What a Nanobody Needs to Grip a Bacterial Dehydratase

The target is a putative pterin-4-alpha-carbinolamine dehydratase from bacteria; the sequence may cover only one domain of it.

Target sequence: MSQLLTDGEIDAALAELPHWHRAGRSLVRTIEAPTFPDAIALVDRVAVVAEEANHHPDIDIRWRKVTFALSTHSAGGITESDPALARRIDEEARHSGP

Starting nanobody, the binder, numbered sequentially along the chain: QVQLVETGGGLVQTGGSLRLSCKASGRTDFILSMGWFRQAPGKERDFVAKIFRFIPMTTYADSVKGRFTISRDNASNMVYLLMNNLKPEDTAVYYCAAILLNGSVEEYGQPRYYWGQGTQVTVSS

Backbone model:
Amino acid sequence: MSQLLTDGEIDAALAELPHWHRAGRSLVRTIEAPTFPDAIALVDRVAVVAEEANHHPDIDIRWRKVTFALSTHSAGGITESDPALARRIDEEARHSGP
Amino acid sequence: QVQLVETGGGLVQTGGSLRLSCKASGRTDFILSMGWFRQAPGKERDFVAKIFRFIPMTTYADSVKGRFTISRDNASNMVYLLMNNLKPEDTAVYYCAAILLNGSVEEYGQPRYYWGQGTQVTVSS
């Protein structure tokens, strides 16, 4: 059975991830931090989570805006690892403290 | 690493029912999905059913749709396969399987499954 999620499975996953949307073969979210150091701190927290999961997002940082793009390159699309990492990134984004 | 232990196999007559159970232990917080595969003598291991942890969907092989039901108990890390209206062609060793978040991806992008030891289901005429 293919590792790739079907369109229906992706839609079901996104229904539980209201801050994320599909863009081609990726799940995408942009988070705007209060300051540039806060944006970098978010990236650092996500990096720890990504390394633990052995699954890593593409990360684009434009001043205070951080865009995470999640895809499973070895499978050529979106797998169940991608929504799982999205949930963990959402948890780190909700960490609003210093 | 997870360990998966199946129970509930046995001998049943055509038209009968069985309920298989699979208990997961170890790094269960990384489980993304669990499911069942089966292998008849001389055949390859075939997909039966899958339940996701974070996606509210289940998936079934066409040959078992309407007869088999997969369910899970997150608190106990249990997955169940209720098999109704069993047929002789359902005879196989049934394997519990899991996909983990930090598990390796097999070559060509196929998921790496973690497997139980299997439980025999025999459906007599």
């Amino acid at each position: 059975m293919s590792q790739l999620l079907t369109d229906g499975e992706i839609d079901a996953a996104l229904a539980e991830l209201p801050h994320w949307h599909r863009a081609g073969r990726s799940l995408v979210r942009t988070i705007e931090a209060p300051t540039f150091p806060d944006a970098i701190a978010l990236v650092d927290r996500v990096a720890v989570v990504a390394e633990e999961a052995n699954h890593h997002p593409d990360i684009d940082i434009r001043w205070r805006k951080v865009t995470f793009a999640l895809s499973t390159h070895s499978a050529g699309g979106i797998t169940e690892s991608d929504p799982a990492l999205a949930r963990r990134i959402d948890e780190e984004a909700r960490h609003s403290g210093p | 690493q997870v360990q998966l232990v199946e129970t509930g196999g046995g001998l049943v007559q055509t038209g009968g029912s069985l309920r298989l159970s699979c208990k997961a232990s170890g790094r269960t917080d990384f489980i993304l999905s669990m499911g069942w595969f089966r292998q008849a003598p001389g055949k390859e291991r075939d997909f039966v059913a899958k339940i996701f942890r974070f996606i509210p969907m289940t998936t079934y092989a066409d040959s078992v749709k309407g007869r088999f039901t997969i369910s899970r108990d997150n608190a106990s890390n249990m997955v169940y396969l209720l098999m109704n209206n069993l047929k002789p062609e359902d005879t196989a060793v049934y394997y519990c399987a899991a996909i983990l978040l930090n598990g390796s991806v097999e070559e060509y992008g196929q998921p790496r499954y973690y497997w139980g030891q299997g439980t025999q289901v025999t459906v007599s005429s």

Both the structures and the binding outcomes described here were computed, and none has been tested at the bench.

1. The first mutant carried S33H in CDR1, F54Y in CDR2 and Q110Y in CDR3. Its predicted affinity was far lower than the parent sequence's, so the parent stayed unchanged. In the parent, Ser33 hydrogen-bonded to target Glu80, Phe54 packed against target Ala84 and Arg87 and made a backbone hydrogen bond to Arg87, and Gln110 lightly touched target Met1, Ser2 and Gln3. The mutant's modelled complex was too uncertain to show what replaced these contacts. Histidine is much bulkier than serine, which may have crowded the spot beside Glu80, but the three substitutions cannot be separated.

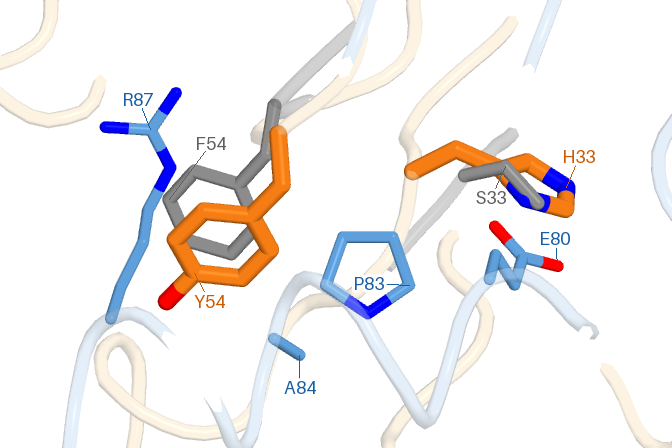
Close-up of S33H and F54Y, with the old side chains in gray, the new ones in orange and target residues Glu80, Pro83, Ala84 and Arg87 in blue. The close-ups each come from a single predicted structure, whose polar contacts are dashed; some don't hold up in repeat predictions, and the text doesn't count them.

2. Next came L32I in CDR1 with F52W and I55F in CDR2. This mutant outperformed the parent in silico by a clear margin, and all three substitutions were carried forward. Ile32 kept Leu32's packing on target Glu80 and exchanged Ser81 for Ala84. Trp52 still packed on target Leu5 and Glu80, now reaching Pro83 instead of Glu9. The widest change was at position 55: isoleucine had packed on target Leu5 and Ala13, whereas phenylalanine packed on Ala13, Glu16, Leu17 and Pro83. Larger aromatic side chains probably covered more of this largely nonpolar surface, though the gain belongs to the trio.

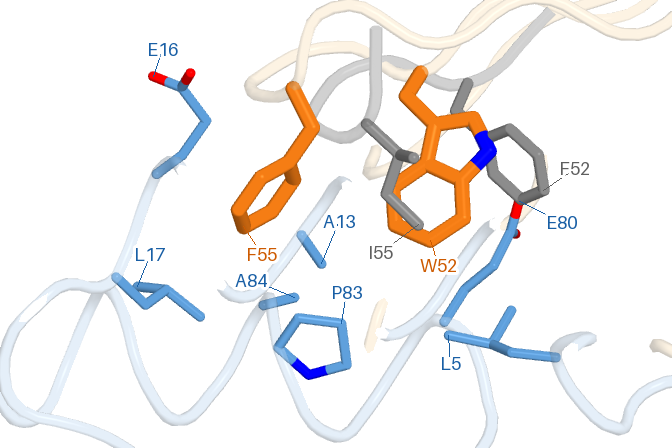
Close-up of F52W and I55F, with target residues Leu5, Ala13, Glu16, Leu17, Glu80, Pro83 and Ala84.

3. F30L in CDR1, F54Y in CDR2 and L101H in CDR3 were then combined. The modelled interaction became much weaker, and the parent was kept. Tyr54 packed on target Arg87 just as Phe54 had, and His101 retained Leu101's packing on target Ala53, His55, Ser81 and Ala84. The visible loss was at position 30, where phenylalanine had packed on target Glu52 and Ala53 but leucine only brushed Glu52. Losing the broad aromatic ring may have mattered here, although the contacts do not account for so large a drop.

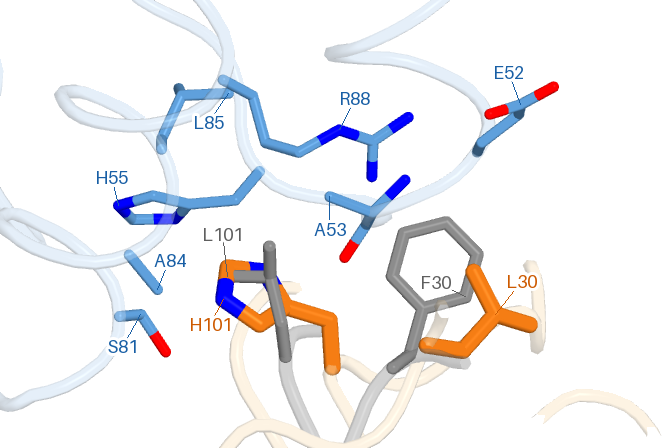
Close-up of F30L and L101H, with target residues including Glu52, Ala53, His55, Ser81, Ala84 and Arg88.

4. Another mutant joined F30Y in CDR1 to L101F and V105M in CDR3. It scored far below the parent, which remained in place. The binder shifted on the target, and Tyr30 lost Phe30's packing on target Glu52 and Ala53. Phe101 held on to target Ala53 and Ala84 but traded His55 and Ser81 for Leu85 and Arg88. Met105 gained only a light touch on target Asn54, while the binder's Tyr108 newly packed on target His56. The bulkier ring at position 101 may have helped push the loop out of place, but that effect cannot be isolated.

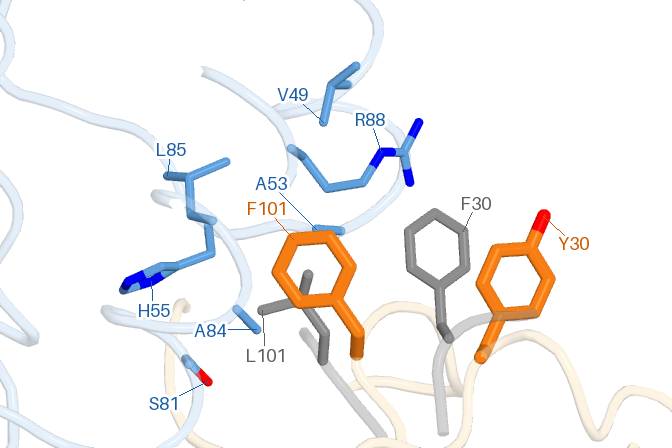
Close-up of F30Y and L101F, with target residues including Ala53, His55, Ser81, Ala84, Leu85 and Arg88.

5. This mutant had I32T in CDR1 plus L101V and G109D in CDR3. The combination was predicted to be strongly damaging and was not kept. Ile32 had packed on target Glu80 and Ala84, Leu101 on target Ala53, His55, Ser81 and Ala84, and Gly109 had grazed target Gln3. No dependable arrangement emerged for the mutant, so its new contacts are unknown. Both threonine and valine are smaller than the residues they replaced, which may have left the nonpolar packing thinner.

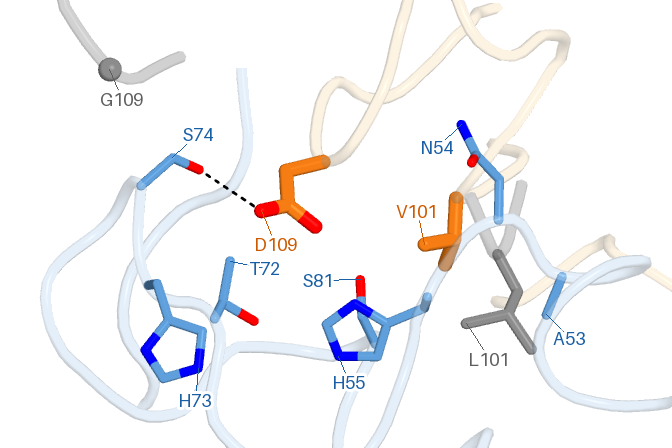
Close-up of L101V and G109D, with target residues including Ala53, Asn54, His55, Thr72, Ser74 and Ser81.

6. F55N in CDR2 was tested with G103Q and P111T in CDR3. Predicted affinity was far lower, leaving the parent as it was. Phe55 had packed on target Ala13, Glu16, Leu17 and Pro83; Gly103 sat near target Asn54, and Pro111 packed on target Gln3. The model could not place the mutant reliably. Asparagine is small and polar, probably a poor substitute for an aromatic ring beside Leu17 and Pro83, though two other positions changed as well.

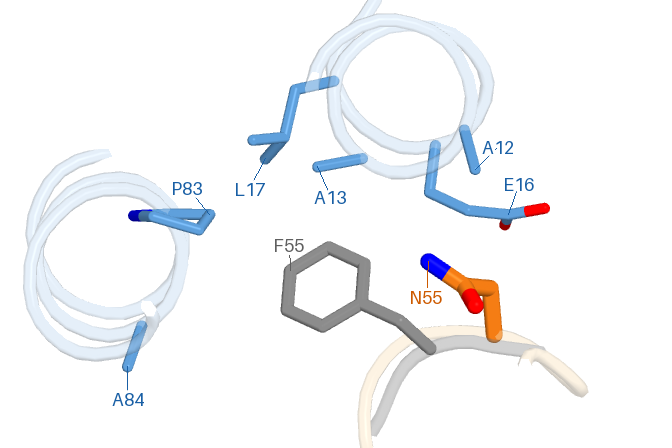
Close-up of F55N, with target residues Ala12, Ala13, Glu16, Leu17, Pro83 and Ala84.

7. F55Y in CDR2 and G103Q in CDR3 made up the next mutant. It underperformed the parent heavily in silico, and neither substitution was adopted. Phe55 had the same packing on target Ala13, Glu16, Leu17 and Pro83 as before, and Gly103 made only a slight contact with target Asn54. Again, the mutant's binding arrangement was unresolved. Tyrosine keeps the ring but adds a polar hydroxyl, which may be unwelcome in this mostly nonpolar pocket; G103Q could equally have contributed.

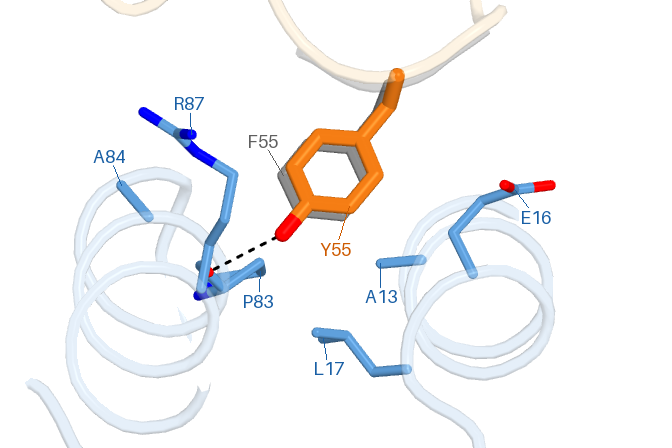
Close-up of F55Y, with target residues Ala13, Glu16, Leu17, Pro83, Ala84 and Arg87.

8. K50M in CDR2 was paired with L101S in CDR3. The modelled interaction was much weaker, so both were dropped. Lys50 had packed on target Glu80 and formed a salt bridge with it, while Leu101 had packed on target Ala53, His55, Ser81 and Ala84. What the new residues did is unclear, because the predicted complex was not reliable. Methionine has no charge with which to answer Glu80, a likely part of the loss, but serine also removed most of the bulk at position 101.

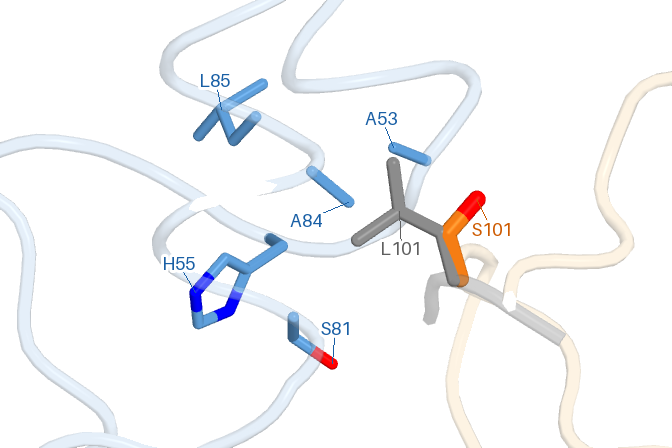
Close-up of L101S, the mutant laid onto the parent's pose, with target residues Ala53, His55, Ser81, Ala84 and Leu85.

9. W52L in CDR2 and N102G in CDR3 were tried together. The pair scored far below the parent, which was retained. Trp52 had packed on target Leu5, Glu80 and Pro83, whereas Asn102 had little more than a glancing contact with target Ala53. No trustworthy pose showed the replacements at work. Leucine is greasy but much smaller than tryptophan, so it may have covered too little of the surface.

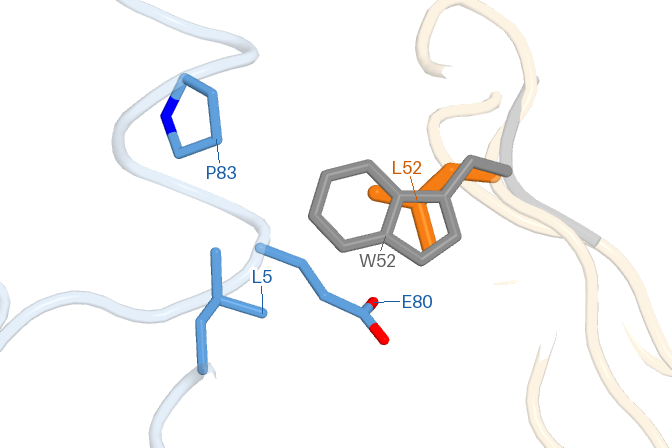
Close-up of W52L, with target residues Leu5, Glu80 and Pro83.

10. K50Y in CDR2 was combined with E106S and P111W in CDR3. Together they were predicted to be highly damaging, and the parent did not change. Lys50 had its salt bridge with target Glu80, Pro111 packed on target Gln3, and Glu106 merely skimmed Gln3. The mutant's own contacts could not be read from the model. Tyrosine, like methionine, cannot supply the positive charge facing Glu80, but the large tryptophan at position 111 is another possible culprit.

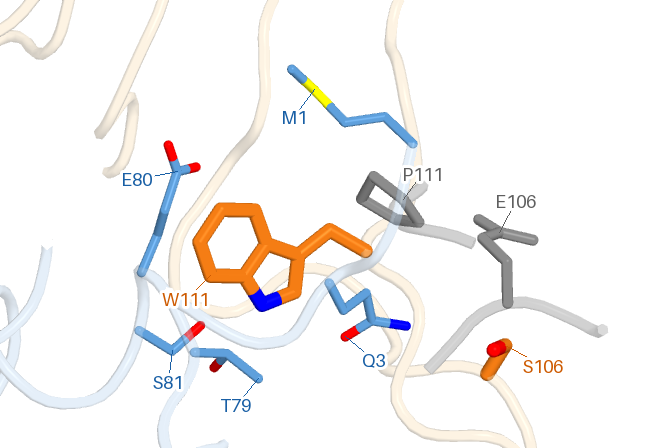
Close-up of E106S and P111W, the mutant laid onto the parent's pose, with target residues Met1, Gln3, Thr79, Glu80 and Ser81.

11. F54D and M57I in CDR2 were joined by E106S in CDR3. This mutant scored clearly above the parent, and all three substitutions became part of it. Asp54 kept Phe54's packing on target Arg87 and added a backbone hydrogen bond to it. Ile57 packed on target Ala12 and Ala13 exactly as Met57 had, while Ser106 lost Glu106's faint contact with target Gln3. Elsewhere, the binder's Asp29 gained a backbone hydrogen bond to target Arg88, and Phe55 extended its packing to Arg87. An acidic side chain suits the neighborhood of a basic arginine, a plausible but unisolated source of the gain.

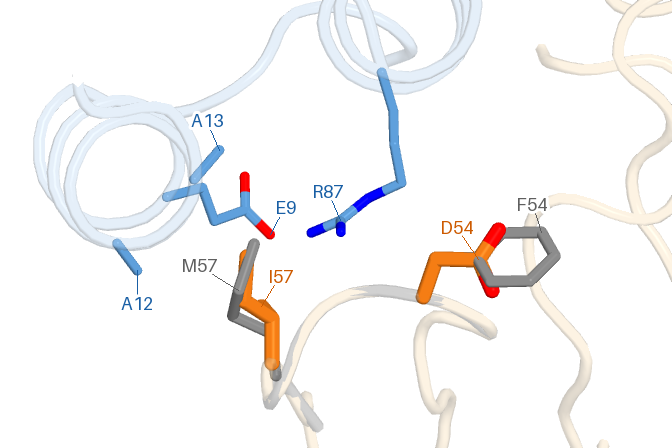
Close-up of F54D and M57I, with target residues Glu9, Ala12, Ala13 and Arg87.

12. The following mutant contained K50R in CDR2 with N102E and Q110D in CDR3. Predicted affinity fell steeply, and the parent was left intact. Lys50 had paired with target Glu80, Asn102 packed on target Ala53, and Gln110 lightly touched target Met1 and Gln3. The mutant's pose was too doubtful to compare. Arginine keeps lysine's positive charge, so charge loss at position 50 cannot be the explanation; the two new acidic residues may be to blame, or arginine's different shape.

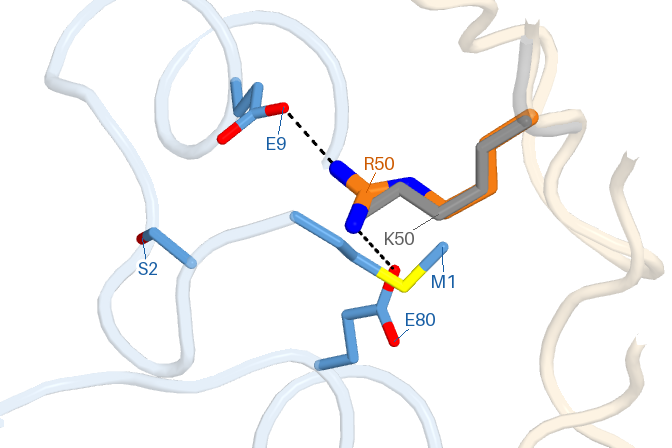
Close-up of K50R, with target residues Met1, Ser2, Glu9 and Glu80.

13. P56R in CDR2 and Y113D in CDR3 came next. The mutant scored below the parent, a plain loss though not a collapse, and was set aside. Arg56 kept Pro56's packing on target Glu16 and added a backbone hydrogen bond to it. Asp113, however, lost Tyr113's slight contact with target Met1. Nearby, the binder's Phe47 stopped packing on Met1 and Pro111 on target Gln3. A charged aspartate probably suits the surroundings of nonpolar Met1 poorly.

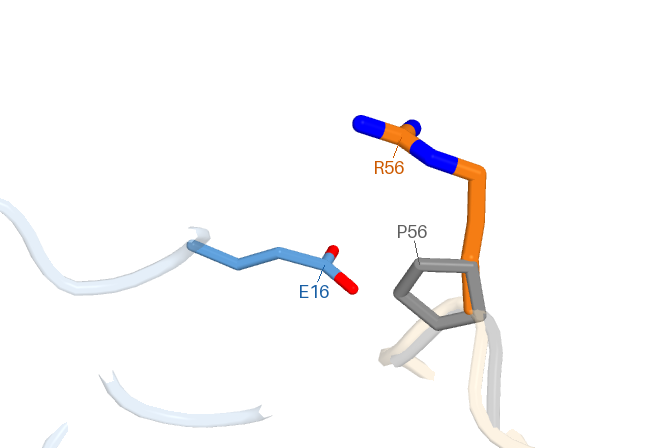
Close-up of P56R, with target residue Glu16.

14. P56R returned in CDR2, this time with N102G in CDR3. The pair was predicted to be advantageous by a clear margin, and both substitutions were carried forward. Arg56 made the same contacts with target Glu16 as in the previous mutant, so they alone do not decide the outcome. Gly102 gave up Asn102's packing on target Ala53 for a backbone hydrogen bond to target Ser81, and the binder's Ser106 gained one to target Gln3. With no side chain, glycine may let the loop approach more closely.

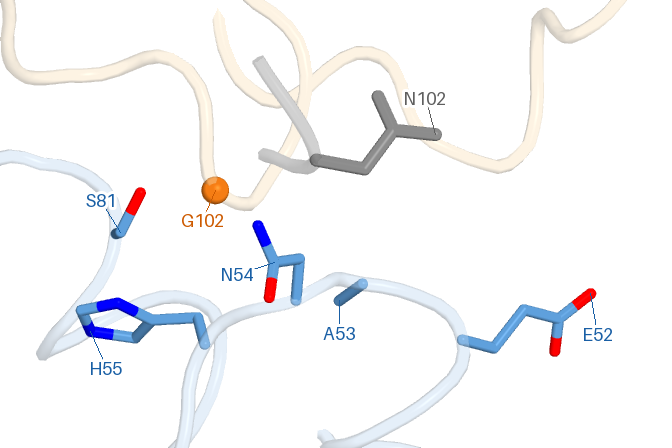
Close-up of N102G, with target residues Glu52, Ala53, Asn54, His55 and Ser81.

15. S33T in CDR1 was combined with S104G and S106L in CDR3. The modelled interaction weakened plainly, and the parent was kept. Thr33 packed on target Glu80 but lost Ser33's hydrogen bond to it. Ser104 had hydrogen-bonded through its side chain to target Thr79 and Ser81; Gly104 lost those bonds and made a backbone one to target Gln3 instead. Leu106 lost Ser106's backbone bond to Gln3, and Lys50 no longer packed on Glu80. Glycine has no side chain with which to replace serine's bonds, probably one part of the loss.

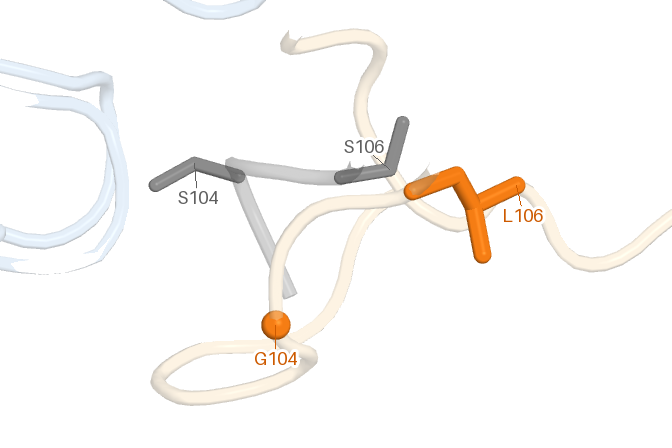
Close-up of S104G and S106L, with the old binder laid onto the new pose and no target residue close enough to be drawn.

16. D54N in CDR2 was joined by G109L and Y113L in CDR3. This mutant underperformed by a wide margin in silico, so nothing was carried over. Asp54 had made a backbone hydrogen bond to target Arg87, Gly109 had shared a backbone-to-backbone one with target Gln3, and Tyr113 had lightly touched target Met1. The mutant yielded no dependable complex. Asparagine lacks aspartate's negative charge near Arg87, which may have hurt, but bulky leucine replacing Gly109 is just as suspect.

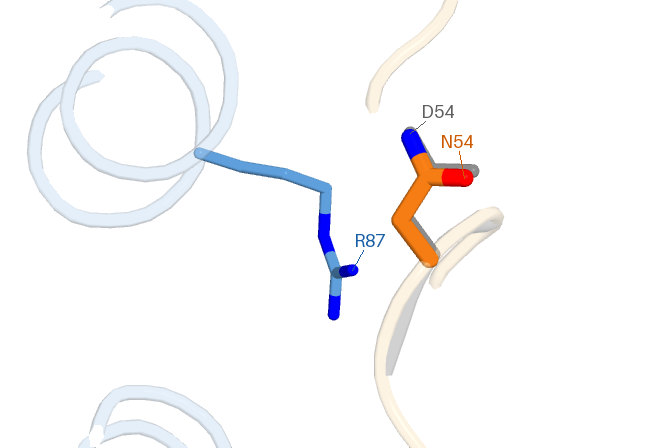
Close-up of D54N, with target residue Arg87.

17. R27N in CDR1, W52V in CDR2 and I99R in CDR3 formed another triple mutant. It was predicted to bind far less well, and the parent stood. Trp52 had packed on target Leu5, Ala13, Glu80 and Pro83, while Arg27 and Ile99 had only marginal contacts, with target Glu52 and Glu80 respectively. The new arrangement could not be determined. Valine is far smaller than tryptophan and probably left much of that surface uncovered.

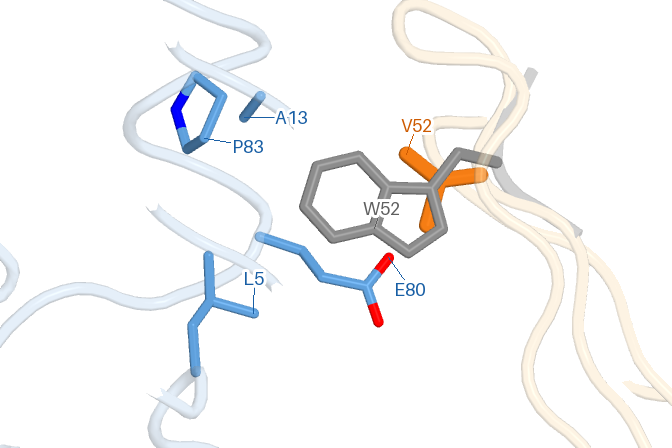
Close-up of W52V, the mutant laid onto the parent's pose, with target residues Leu5, Ala13, Glu80 and Pro83.

18. F30N in CDR1 was tested alongside V105G and P111D in CDR3. The mutant scored far below the parent and was rejected. Asn30 only grazed target Glu52 and Arg88, where Phe30 had packed on Glu52 and Ala53. Gly105 lost Val105's packing on target Gln3, Thr72 and Ala75, and Asp111 lost Pro111's on Gln3. The binder's Phe47 also came away from target Met1, and hydrogen bonds from Ser104 to target Ser81 and from Ser106 to Gln3 disappeared. Removing three nonpolar side chains at once plausibly loosened the whole edge.

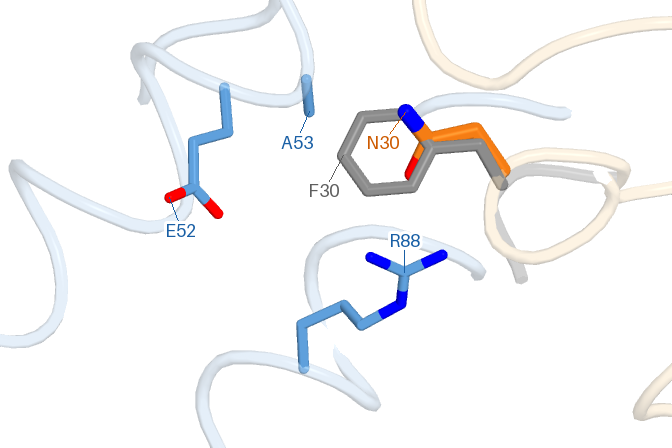
Close-up of F30N, with target residues Glu52, Ala53 and Arg88.

19. D29G in CDR1 was put together with G102S and Q110V in CDR3. Predicted affinity was much lower, and the parent was unchanged. The binder shifted, and backbone hydrogen bonds were lost from position 29 to target Arg88, from 102 to target Ser81, and from 110 to target Gln3. Val110 packed on Gln3 instead, and Pro111 gained packing on target Thr79. Ser104's bond to Ser81 and the bonds from Ser106 and Gly109 to Gln3 also vanished. Serine's added side chain may have kept position 102 from sitting as closely as glycine did.

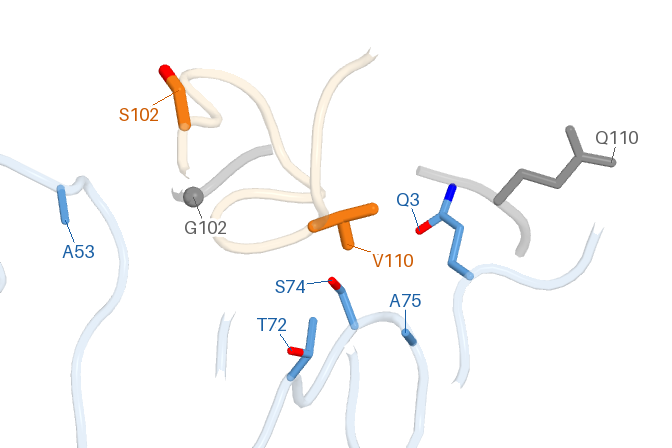
Close-up of G102S and Q110V, with the old binder laid onto the new pose and target residues Gln3, Ala53, Thr72, Ser74 and Ala75.

The best design overall was the mutant from paragraph 14, which combines L32I, F52W, F54D, I55F, P56R, M57I, N102G and E106S. Its predicted affinity is far higher than the starting nanobody's.

Best nanobody: QVQLVETGGGLVQTGGSLRLSCKASGRTDFIISMGWFRQAPGKERDFVAKIWRDFRITTYADSVKGRFTISRDNASNMVYLLMNNLKPEDTAVYYCAAILLGGSVSEYGQPRYYWGQGTQVTVSS

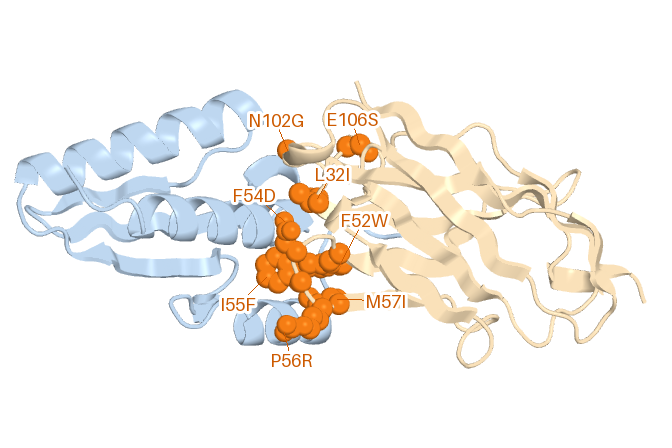
The whole complex, with the target in pale blue, the binder in pale orange and the side chains that differ from the start shown as orange spheres.

What this target wants from a binder, as far as the predictions go, is a broad nonpolar contact framed by well-placed polar ones. In CDR2, they favor large aromatics: tryptophan at position 52, across target Leu5, Ala13, Glu80 and Pro83, and phenylalanine at 55, against Ala13, Glu16, Leu17 and Pro83. Every smaller or more polar replacement tried there came with a large predicted loss. Phenylalanine at 30 and leucine at 101, both packing on Ala53, look similarly demanding.

Charge should complement the target. Lysine at 50 faces Glu80, aspartate at 54 lies by Arg87, and arginine at 56 lies by Glu16. Arginine did not rescue position 50, so positive charge alone may not be enough there. Serine at 33 also serves Glu80, and both larger replacements appeared in weaker mutants.

CDR3 seems to need small residues and an undisturbed backbone: glycine at 102 near Ser81, serine at 104 for Thr79 and Ser81, and serine at 106, glycine at 109 and glutamine at 110 along Gln3. Valine at 105 and proline at 111 add nonpolar packing.

The predictions advise against shrinking the aromatics, putting polar groups into the nonpolar patch, or adding bulk or acidic charge along CDR3. Since substitutions were always tested in combination, these are leanings for each position, not isolated effects.